A binder at this site on CysO-cysteine peptidase has to deal with mixed chemistry. A helix presents leucines and a tyrosine, while the nearby surface offers acidic side chains and polar loops. The problem is to cover the greasy part without stranding charges or hydrogen-bonding groups.

Target sequence: MLTITQALHDQIVAHARQDHPDEACGVVAGPVGSGRPERFIPMLNAARSPTFYEFDSGDLLKLYREMDDRDEEPVVIYHSHTATEAYPSRTDISYANEPGAHYVLVSTADTDDAGPFQFRSFRIVDGEVTEEEVKIVEAYG

Starting nanobody: QVQLQESGGGLVQAGGSLRLSCAVSGIKSSRFRSYWYRQAPGKQRELVAIIPFNRRDVYADSAKGRFTISRDNTKNTVYLQMDNLKPEDTAVYYCNAKRNGDGYWGQGTQVTVSS

Structure prediction before any mutation:
């Protein structure tokens, strides 16, 4: 189960809507061992593509150094799909290297500005995908 | 109990190569983030290579083009291939694994590059 604040959920959604029709991507960092997504880190999709996302290697190095300096880890790794449902592609699965993270997908396909859209969370471990429940809260208890 | 054990360090001439190994026990190597760090005498520990969450490898500028991180899940081992070694690469090299707030370090392996 992913527990995430309404504010962070909305930031991920806003990023996905803003970058449409290109895939949006980024990370939400949190304190190591907490399981709490706390710091929203939107990132440039270096592929600039509606069907693929890629982080720049320099941006990734900077991200990992900053998280290490802050005693943080990636709690959520998110990206958007612009034409398909919010389910990880075979490419998404093959590149999933953070088994402890929640992989969040947002679909901007067939959505309006005020309408609901898919916001789904997965665990990806050893190439196996397991969908999990998303619980949205106002604040962590 | 999770344990990491580095090996493959030693003395090598400049321009030479070494392959470091990090044997992982107590958990599958596919179940955690894998890093290589190094620490030279009197310097802060620095990140050398990672396997990031959406790419196979990322390197510090000092390592690009010369070092290659890899993982063999059948042997439960993480590797650092180091080519065209320079005296500046002299350091203790550490593998590090992080999972769900747990961080594990190996004991380190000394790499000494003579000019």
């Amino acid at each position: 189960m992913l527990t995430i604040t309404q504010a962070l959920h909305d930031q991920i959604v806003a990023h996905a809507r803003q970058d449409h029709p290109d895939e949006a991507c980024g990370v939400v960092a949190g304190p190591v061992g907490s399981g709490r997504p706390e710091r929203f880190i939107p990132m440039l999709n270096a592929a600039r593509s509606p069907t693929f996302y890629e982080f720049d290697s320099g941006d990734l190095l900077k991200l990992y150094r900053e998280m290490d300096d802050r005693d943080e880890e990636p709690v959520v790794i998110y990206h958007s799909h612009t034409a398909t449902e919010a389910y990880p592609s075979r490419t998404d699965i093959s590149y999933a290297n953070e088994p402890g993270a929640h992989y969040v997908l947002v679909s901007t396909a067939d959505t309006d500005d005020a309408g609901p859209f898919q916001f789904r969370s997965f665990r990806i471990v050893d190439g196996e995908v397991t969908e999990e429940e998303v619980k949205i809260v106002e604040a962590y208890g | 109990q999770v344990q990491l054990q580095e090996s493959g360090g030693g003395l090598v001439q400049a321009g030479g190569s070494l392959r470091l190994s990090c044997a992982v026990s107590g958990i599958k190597s596919s179940r955690f983030r894998s890093y290589w760090y190094r620490q030279a005498p009197g310097k802060q520990r620095e990140l050398v290579a990672i396997i990031p969450f959406n790419r196979r490898d990322v390197y510090a500028d000092s390592a690009k083009g010369r070092f290659t991180i890899s993982r063999d899940n059948t042997k439960n081992t993480v590797y650092l291939q180091m080519d065209n070694l320079k005296p500046e690469d002299t350091a203790v090299y550490y593998c590090n694994a992080k999972r769900n707030g747990d961080g594990y370090w190996g004991q380190g392996t000394q790499v000494t590059v003579s000019s």

All structures and outcomes here came from computer prediction, and none was confirmed by experiment. Numbering runs sequentially along each chain rather than by an antibody scheme. Every edit was made to the nanobody and compared with the parent sequence, the best design up to that point.

## Round 1: N54K

N54 in CDR2 lay against target Y53 and F55. With lysine there, the design ranked lower and was dropped. No reliable pose emerged, so a poor fit of the long, charged chain in this arrangement is only a guess.

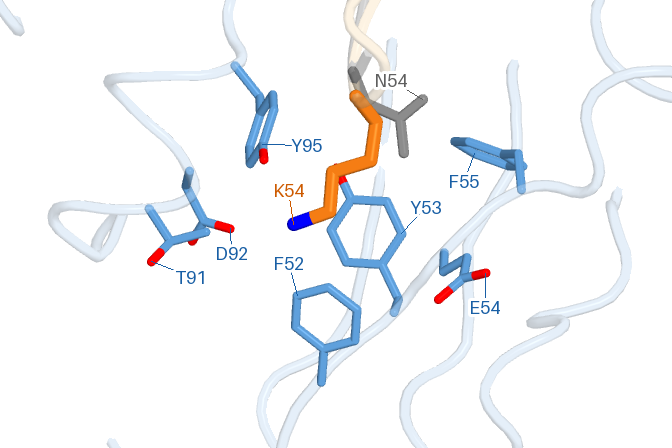
N54K near target Y53, F55 and Y95, with the old side chain gray, the new one orange and target residues blue. Only one of the repeated predictions is pictured each time, with dashes for its possible hydrogen bonds; some don't hold up in repeat predictions, and the text doesn't count them.

## Round 2: P52L

P52 in CDR2 touched target L60 and Y64, and its backbone hydrogen-bonded to target N97. Computed binding went up, making this the parent sequence.

Leucine contacted target Y64 and N97 in a shifted pose. Binder L47, I50 and F53 gained contacts with target R65, L61 and P99, respectively. F53 left target V27 and F55, and binder S30 lost its hydrogen bond to target D126. Removing proline's constraint may have let the loop reseat.

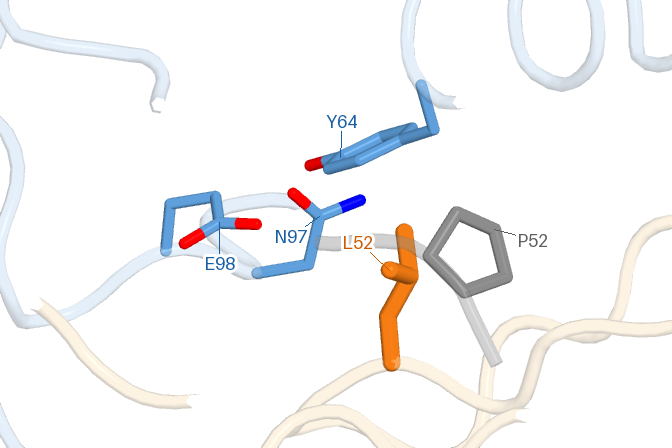
P52L beside target Y64, N97 and E98, with the old binder overlaid on the new pose.

## Round 3: I50W

I50 in CDR2 rested on target L61 and Y64. Tryptophan ranked far lower and was discarded. The complex could not be placed with confidence, perhaps because the indole was too bulky against the helix.

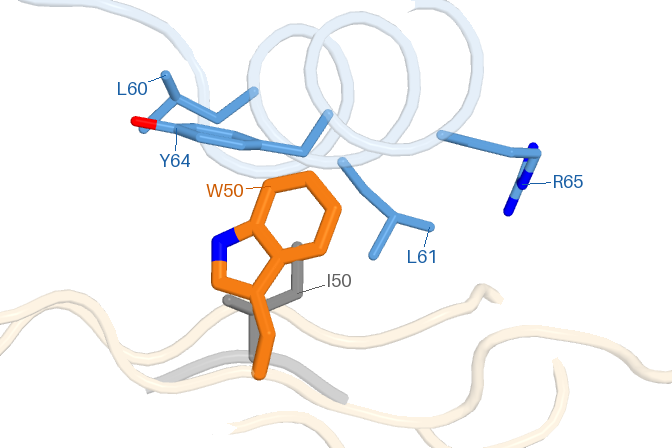
I50W overlaid on the parent's pose, near target L60, L61, Y64 and R65.

## Round 4: R33L

R33 in CDR1 lay against target Y64 and E98, forming a salt bridge with the latter. Computed binding fell sharply, so arginine stayed. The pose became uncertain, plausibly because leucine had neither the reach nor the charge to pair with glutamate.

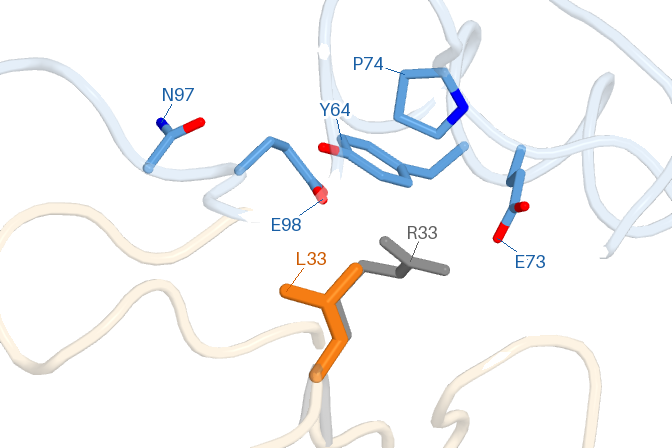
R33L overlaid on the parent's pose, near target Y64, E73 and E98.

## Round 5: K98R

K98 in CDR3 formed a salt bridge with target D68. The ranking was essentially unchanged, and lysine was retained.

Arginine kept the bridge and pressed against that aspartate. Binder Y35 replaced Y37 as a hydrogen-bond partner of target D68, binder Y59's backbone replaced R56 at target S57, and binder L47 left target R65. These trades may have canceled out here.

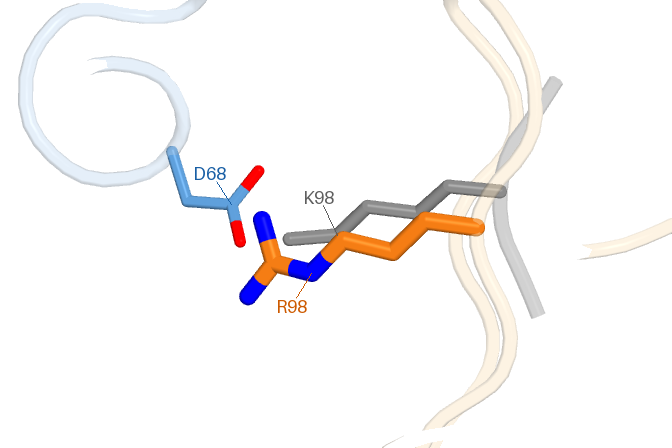
K98R beside target D68.

## Round 6: I50R

Binder I50 still covered target L61 and Y64. Arginine sent computed binding steeply down and was rejected. As with tryptophan, no dependable pose was found, suggesting that this patch suited a compact hydrophobic side chain.

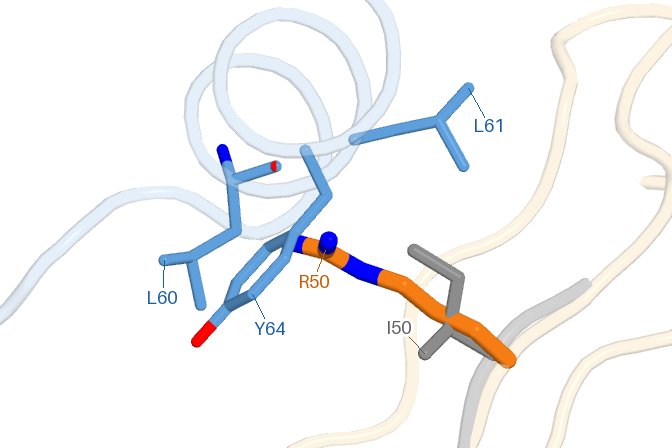
I50R overlaid on the parent's pose, near target L60, L61 and Y64.

## Round 7: F53L

F53 in CDR2 contacted target N97, E98 and P99. The leucine variant ranked far higher and became the parent sequence.

L53 itself touched only target P99, but binder N54 gained a hydrogen bond to target N97, binder R56 met target L60, and binder N100 reached target E73. A smaller hydrophobic group probably let its neighbors settle closer.

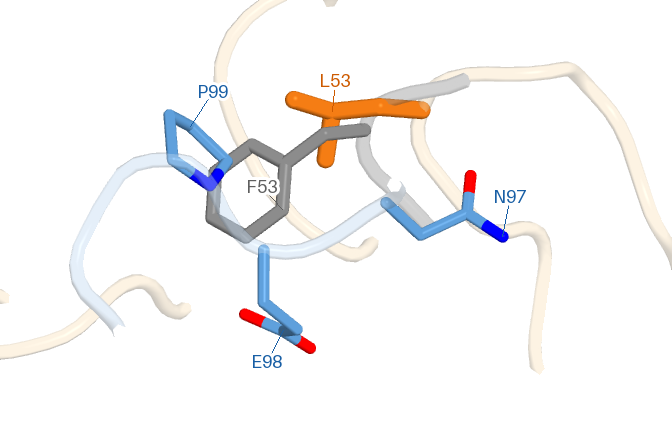
F53L beside target N97, E98 and P99.

## Round 8: Y59N

Y59, at the end of CDR2, only grazed target L61. Computed binding dropped heavily with asparagine, which was not kept.

N59 also grazed that leucine, but the pose moved. Binder N54 lost its hold on target N97, and binder R56 lost its hydrogen bond to the backbone of target F55. The tyrosine may have been supporting the loop.

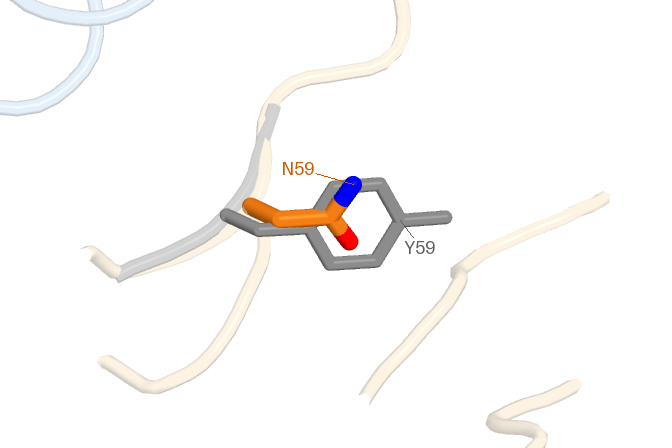
Y59N, with no target residue close enough to draw.

## Round 9: R33W

Binder R33 still leaned on target Y64 and paired with target E98. The design ranked far lower with tryptophan, leaving the parent sequence in place. There was no trustworthy pose. Both a small and a large uncharged replacement had now fared badly, pointing to the salt bridge.

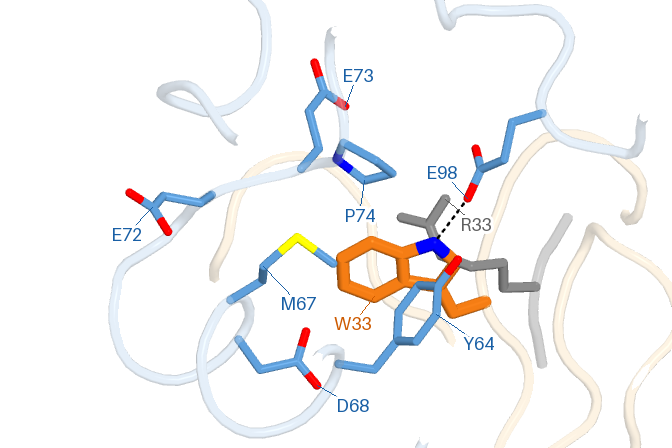
R33W near target Y64, D68, E73 and E98.

## Round 10: N54K

Binder N54 now touched and hydrogen-bonded to target N97. Computed binding rose, and lysine joined the parent sequence.

K54 lay along target Y95, A96 and N97, and the backbones of binder K54 and L53 both hydrogen-bonded to that asparagine. This same edit had ranked lower in round 1. The intervening edits had changed the position's surroundings, apparently giving lysine's long hydrocarbon stem a surface to rest on.

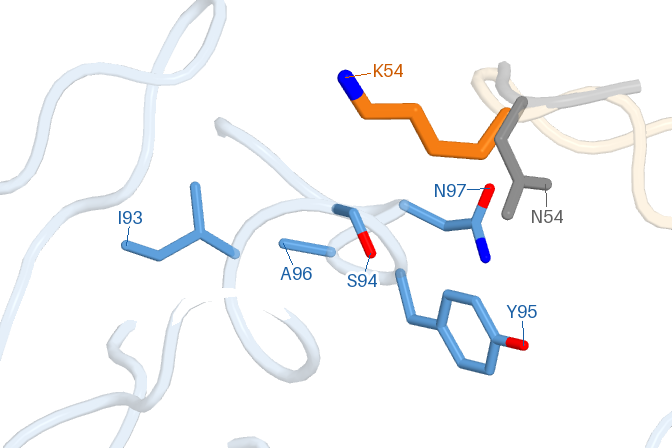
N54K beside target Y95, A96 and N97.

## Round 11: R56L

R56 in CDR2 hydrogen-bonded to target S57 and the backbone of target F55, and rested on target L60. Leucine ranked much lower and was set aside. It merely brushed target L60 and N97, and the missing hydrogen bonds were the likely cost.

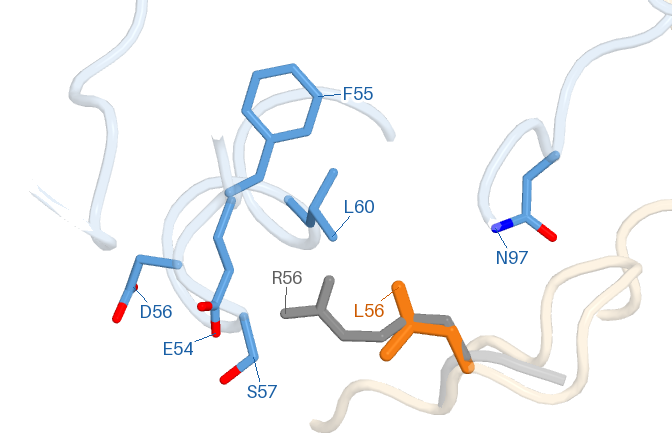
R56L near target F55, S57, L60 and N97.

## Round 12: G103D

G103 in CDR3 had no stable contact with the target. Computed binding went far down, so glycine remained. Aspartate made no stable contact either, leaving the result unexplained. The loop may have needed glycine's flexibility, or the acidic site may have repelled the added charge.

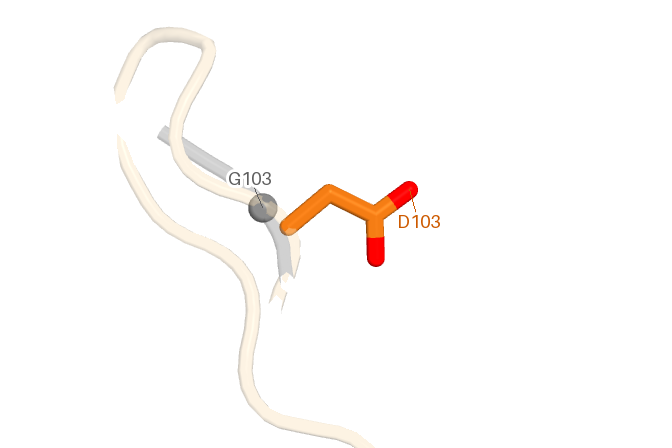
G103D, with no target residue within drawing range.

## Round 13: K98R

Binder K98 both lay against target D68 and formed a salt bridge with it. In this parent sequence, arginine ranked far lower and was not adopted.

The bridge survived, but binder N100 lost its contacts with target E73 and P74, and binder I50 left target L61. The contacts at binder N100 had appeared after round 5, which may explain why a once neutral edit became costly.

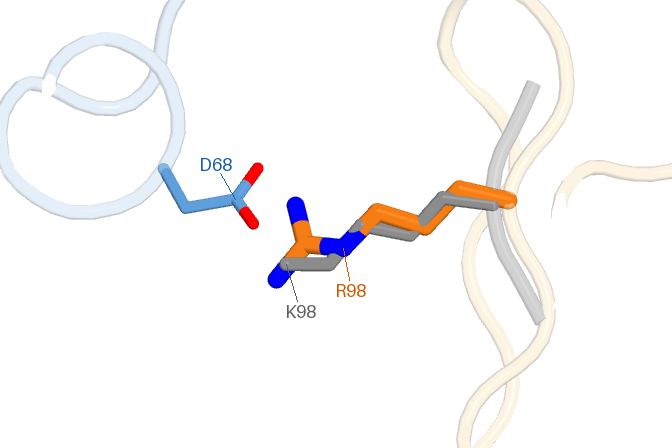
K98R next to target D68.

## Round 14: L52I

Binder L52 sat against target Y64 and N97. Its isomer brought a large fall in computed binding and was dropped. No convincing pose remained. Isoleucine branches closer to the backbone, so it may have restricted the loop, as proline perhaps had.

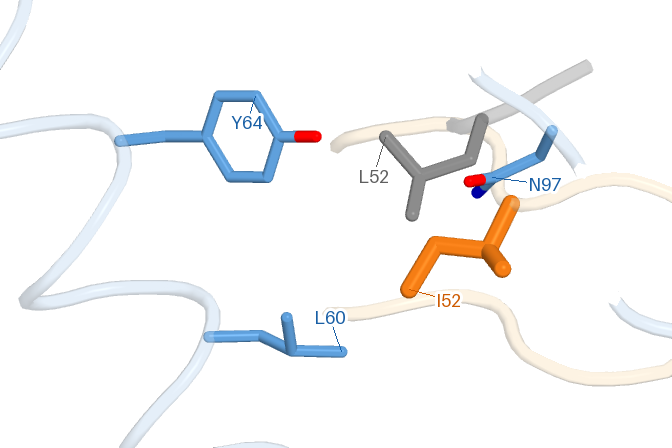
L52I near target L60, Y64 and N97.

## Round 15: L53G

Binder L53 contacted target N97 and P99, with a backbone hydrogen bond to the former. Glycine ranked far lower, and leucine stayed. The pose could not be settled. Taken with round 7, this suggested a preference for a medium-sized hydrophobic group over either a ring or no side chain.

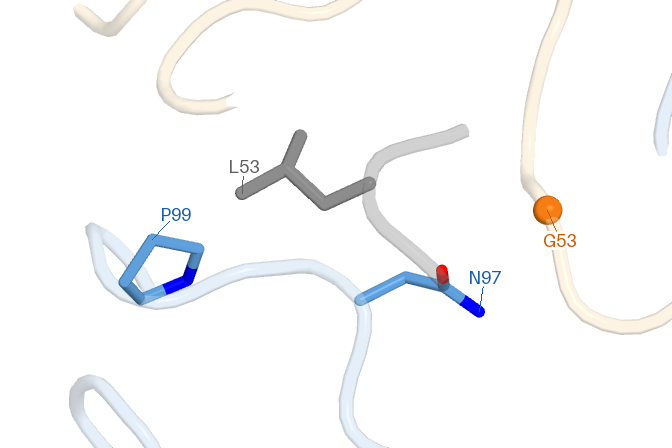
L53G overlaid on the parent's pose, near target N97 and P99.

## Round 16: R56I

Binder R56 still linked target F55, S57 and L60. Computed binding went down sharply with isoleucine, so the parent sequence stood. I56 only skimmed target L60 and N97, and binder L53 lost its packing against that asparagine. Like leucine, isoleucine could not supply arginine's hydrogen bonds, the probable cause.

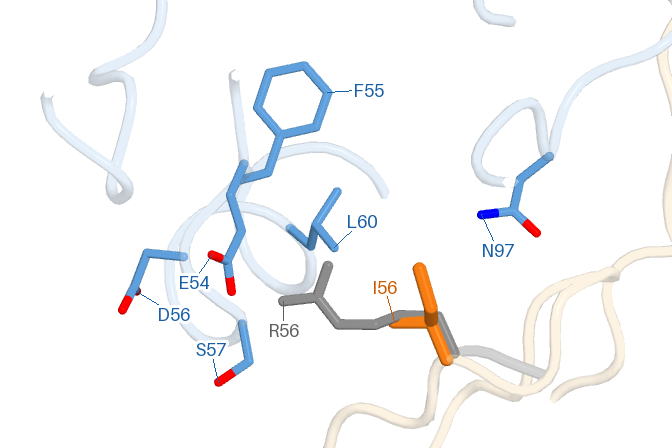
R56I near target F55, S57, L60 and N97.

## What the predictions favored

The best design carried P52L+F53L+N54K. It ranked far higher than the start, with a confidently predicted interface.

Final nanobody: QVQLQESGGGLVQAGGSLRLSCAVSGIKSSRFRSYWYRQAPGKQRELVAIILLKRRDVYADSAKGRFTISRDNTKNTVYLQMDNLKPEDTAVYYCNAKRNGDGYWGQGTQVTVSS

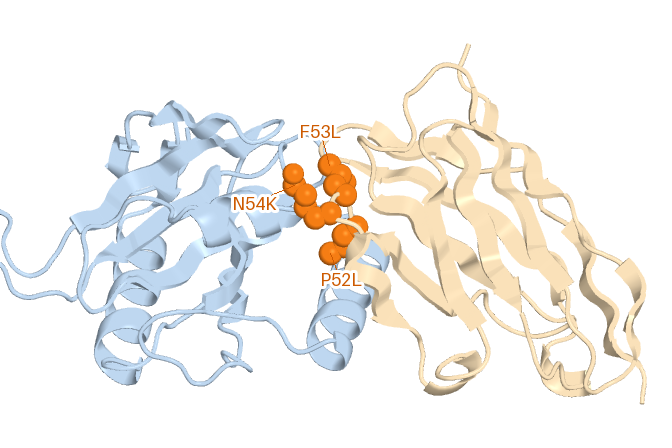
The final complex, target in pale blue and binder in pale orange, with the changed side chains as orange spheres.

The predictions favored aliphatic side chains on the hydrophobic surface: binder I50 and L52 around target L61 and Y64, and binder L53 at target P99. Once those leucines were in place, binder K54 suited the target loop from Y95 to N97. Binder L47 and V58 also covered the helix but were never varied.

The polar surface called for specific partners: binder R33 for target E98, binder K98 for target D68, and binder R56 for target S57 and the F55 backbone. Binder R31 paired with target D126, though its contribution went untested.

On the binder, the predictions argued against bulk or charge at 50, proline or isoleucine at 52, phenylalanine or glycine at 53, and hydrophobic replacements for R33 or R56. They also favored keeping Y59 and G103 despite their scant contact, and rechecking an edit whenever its surroundings had changed.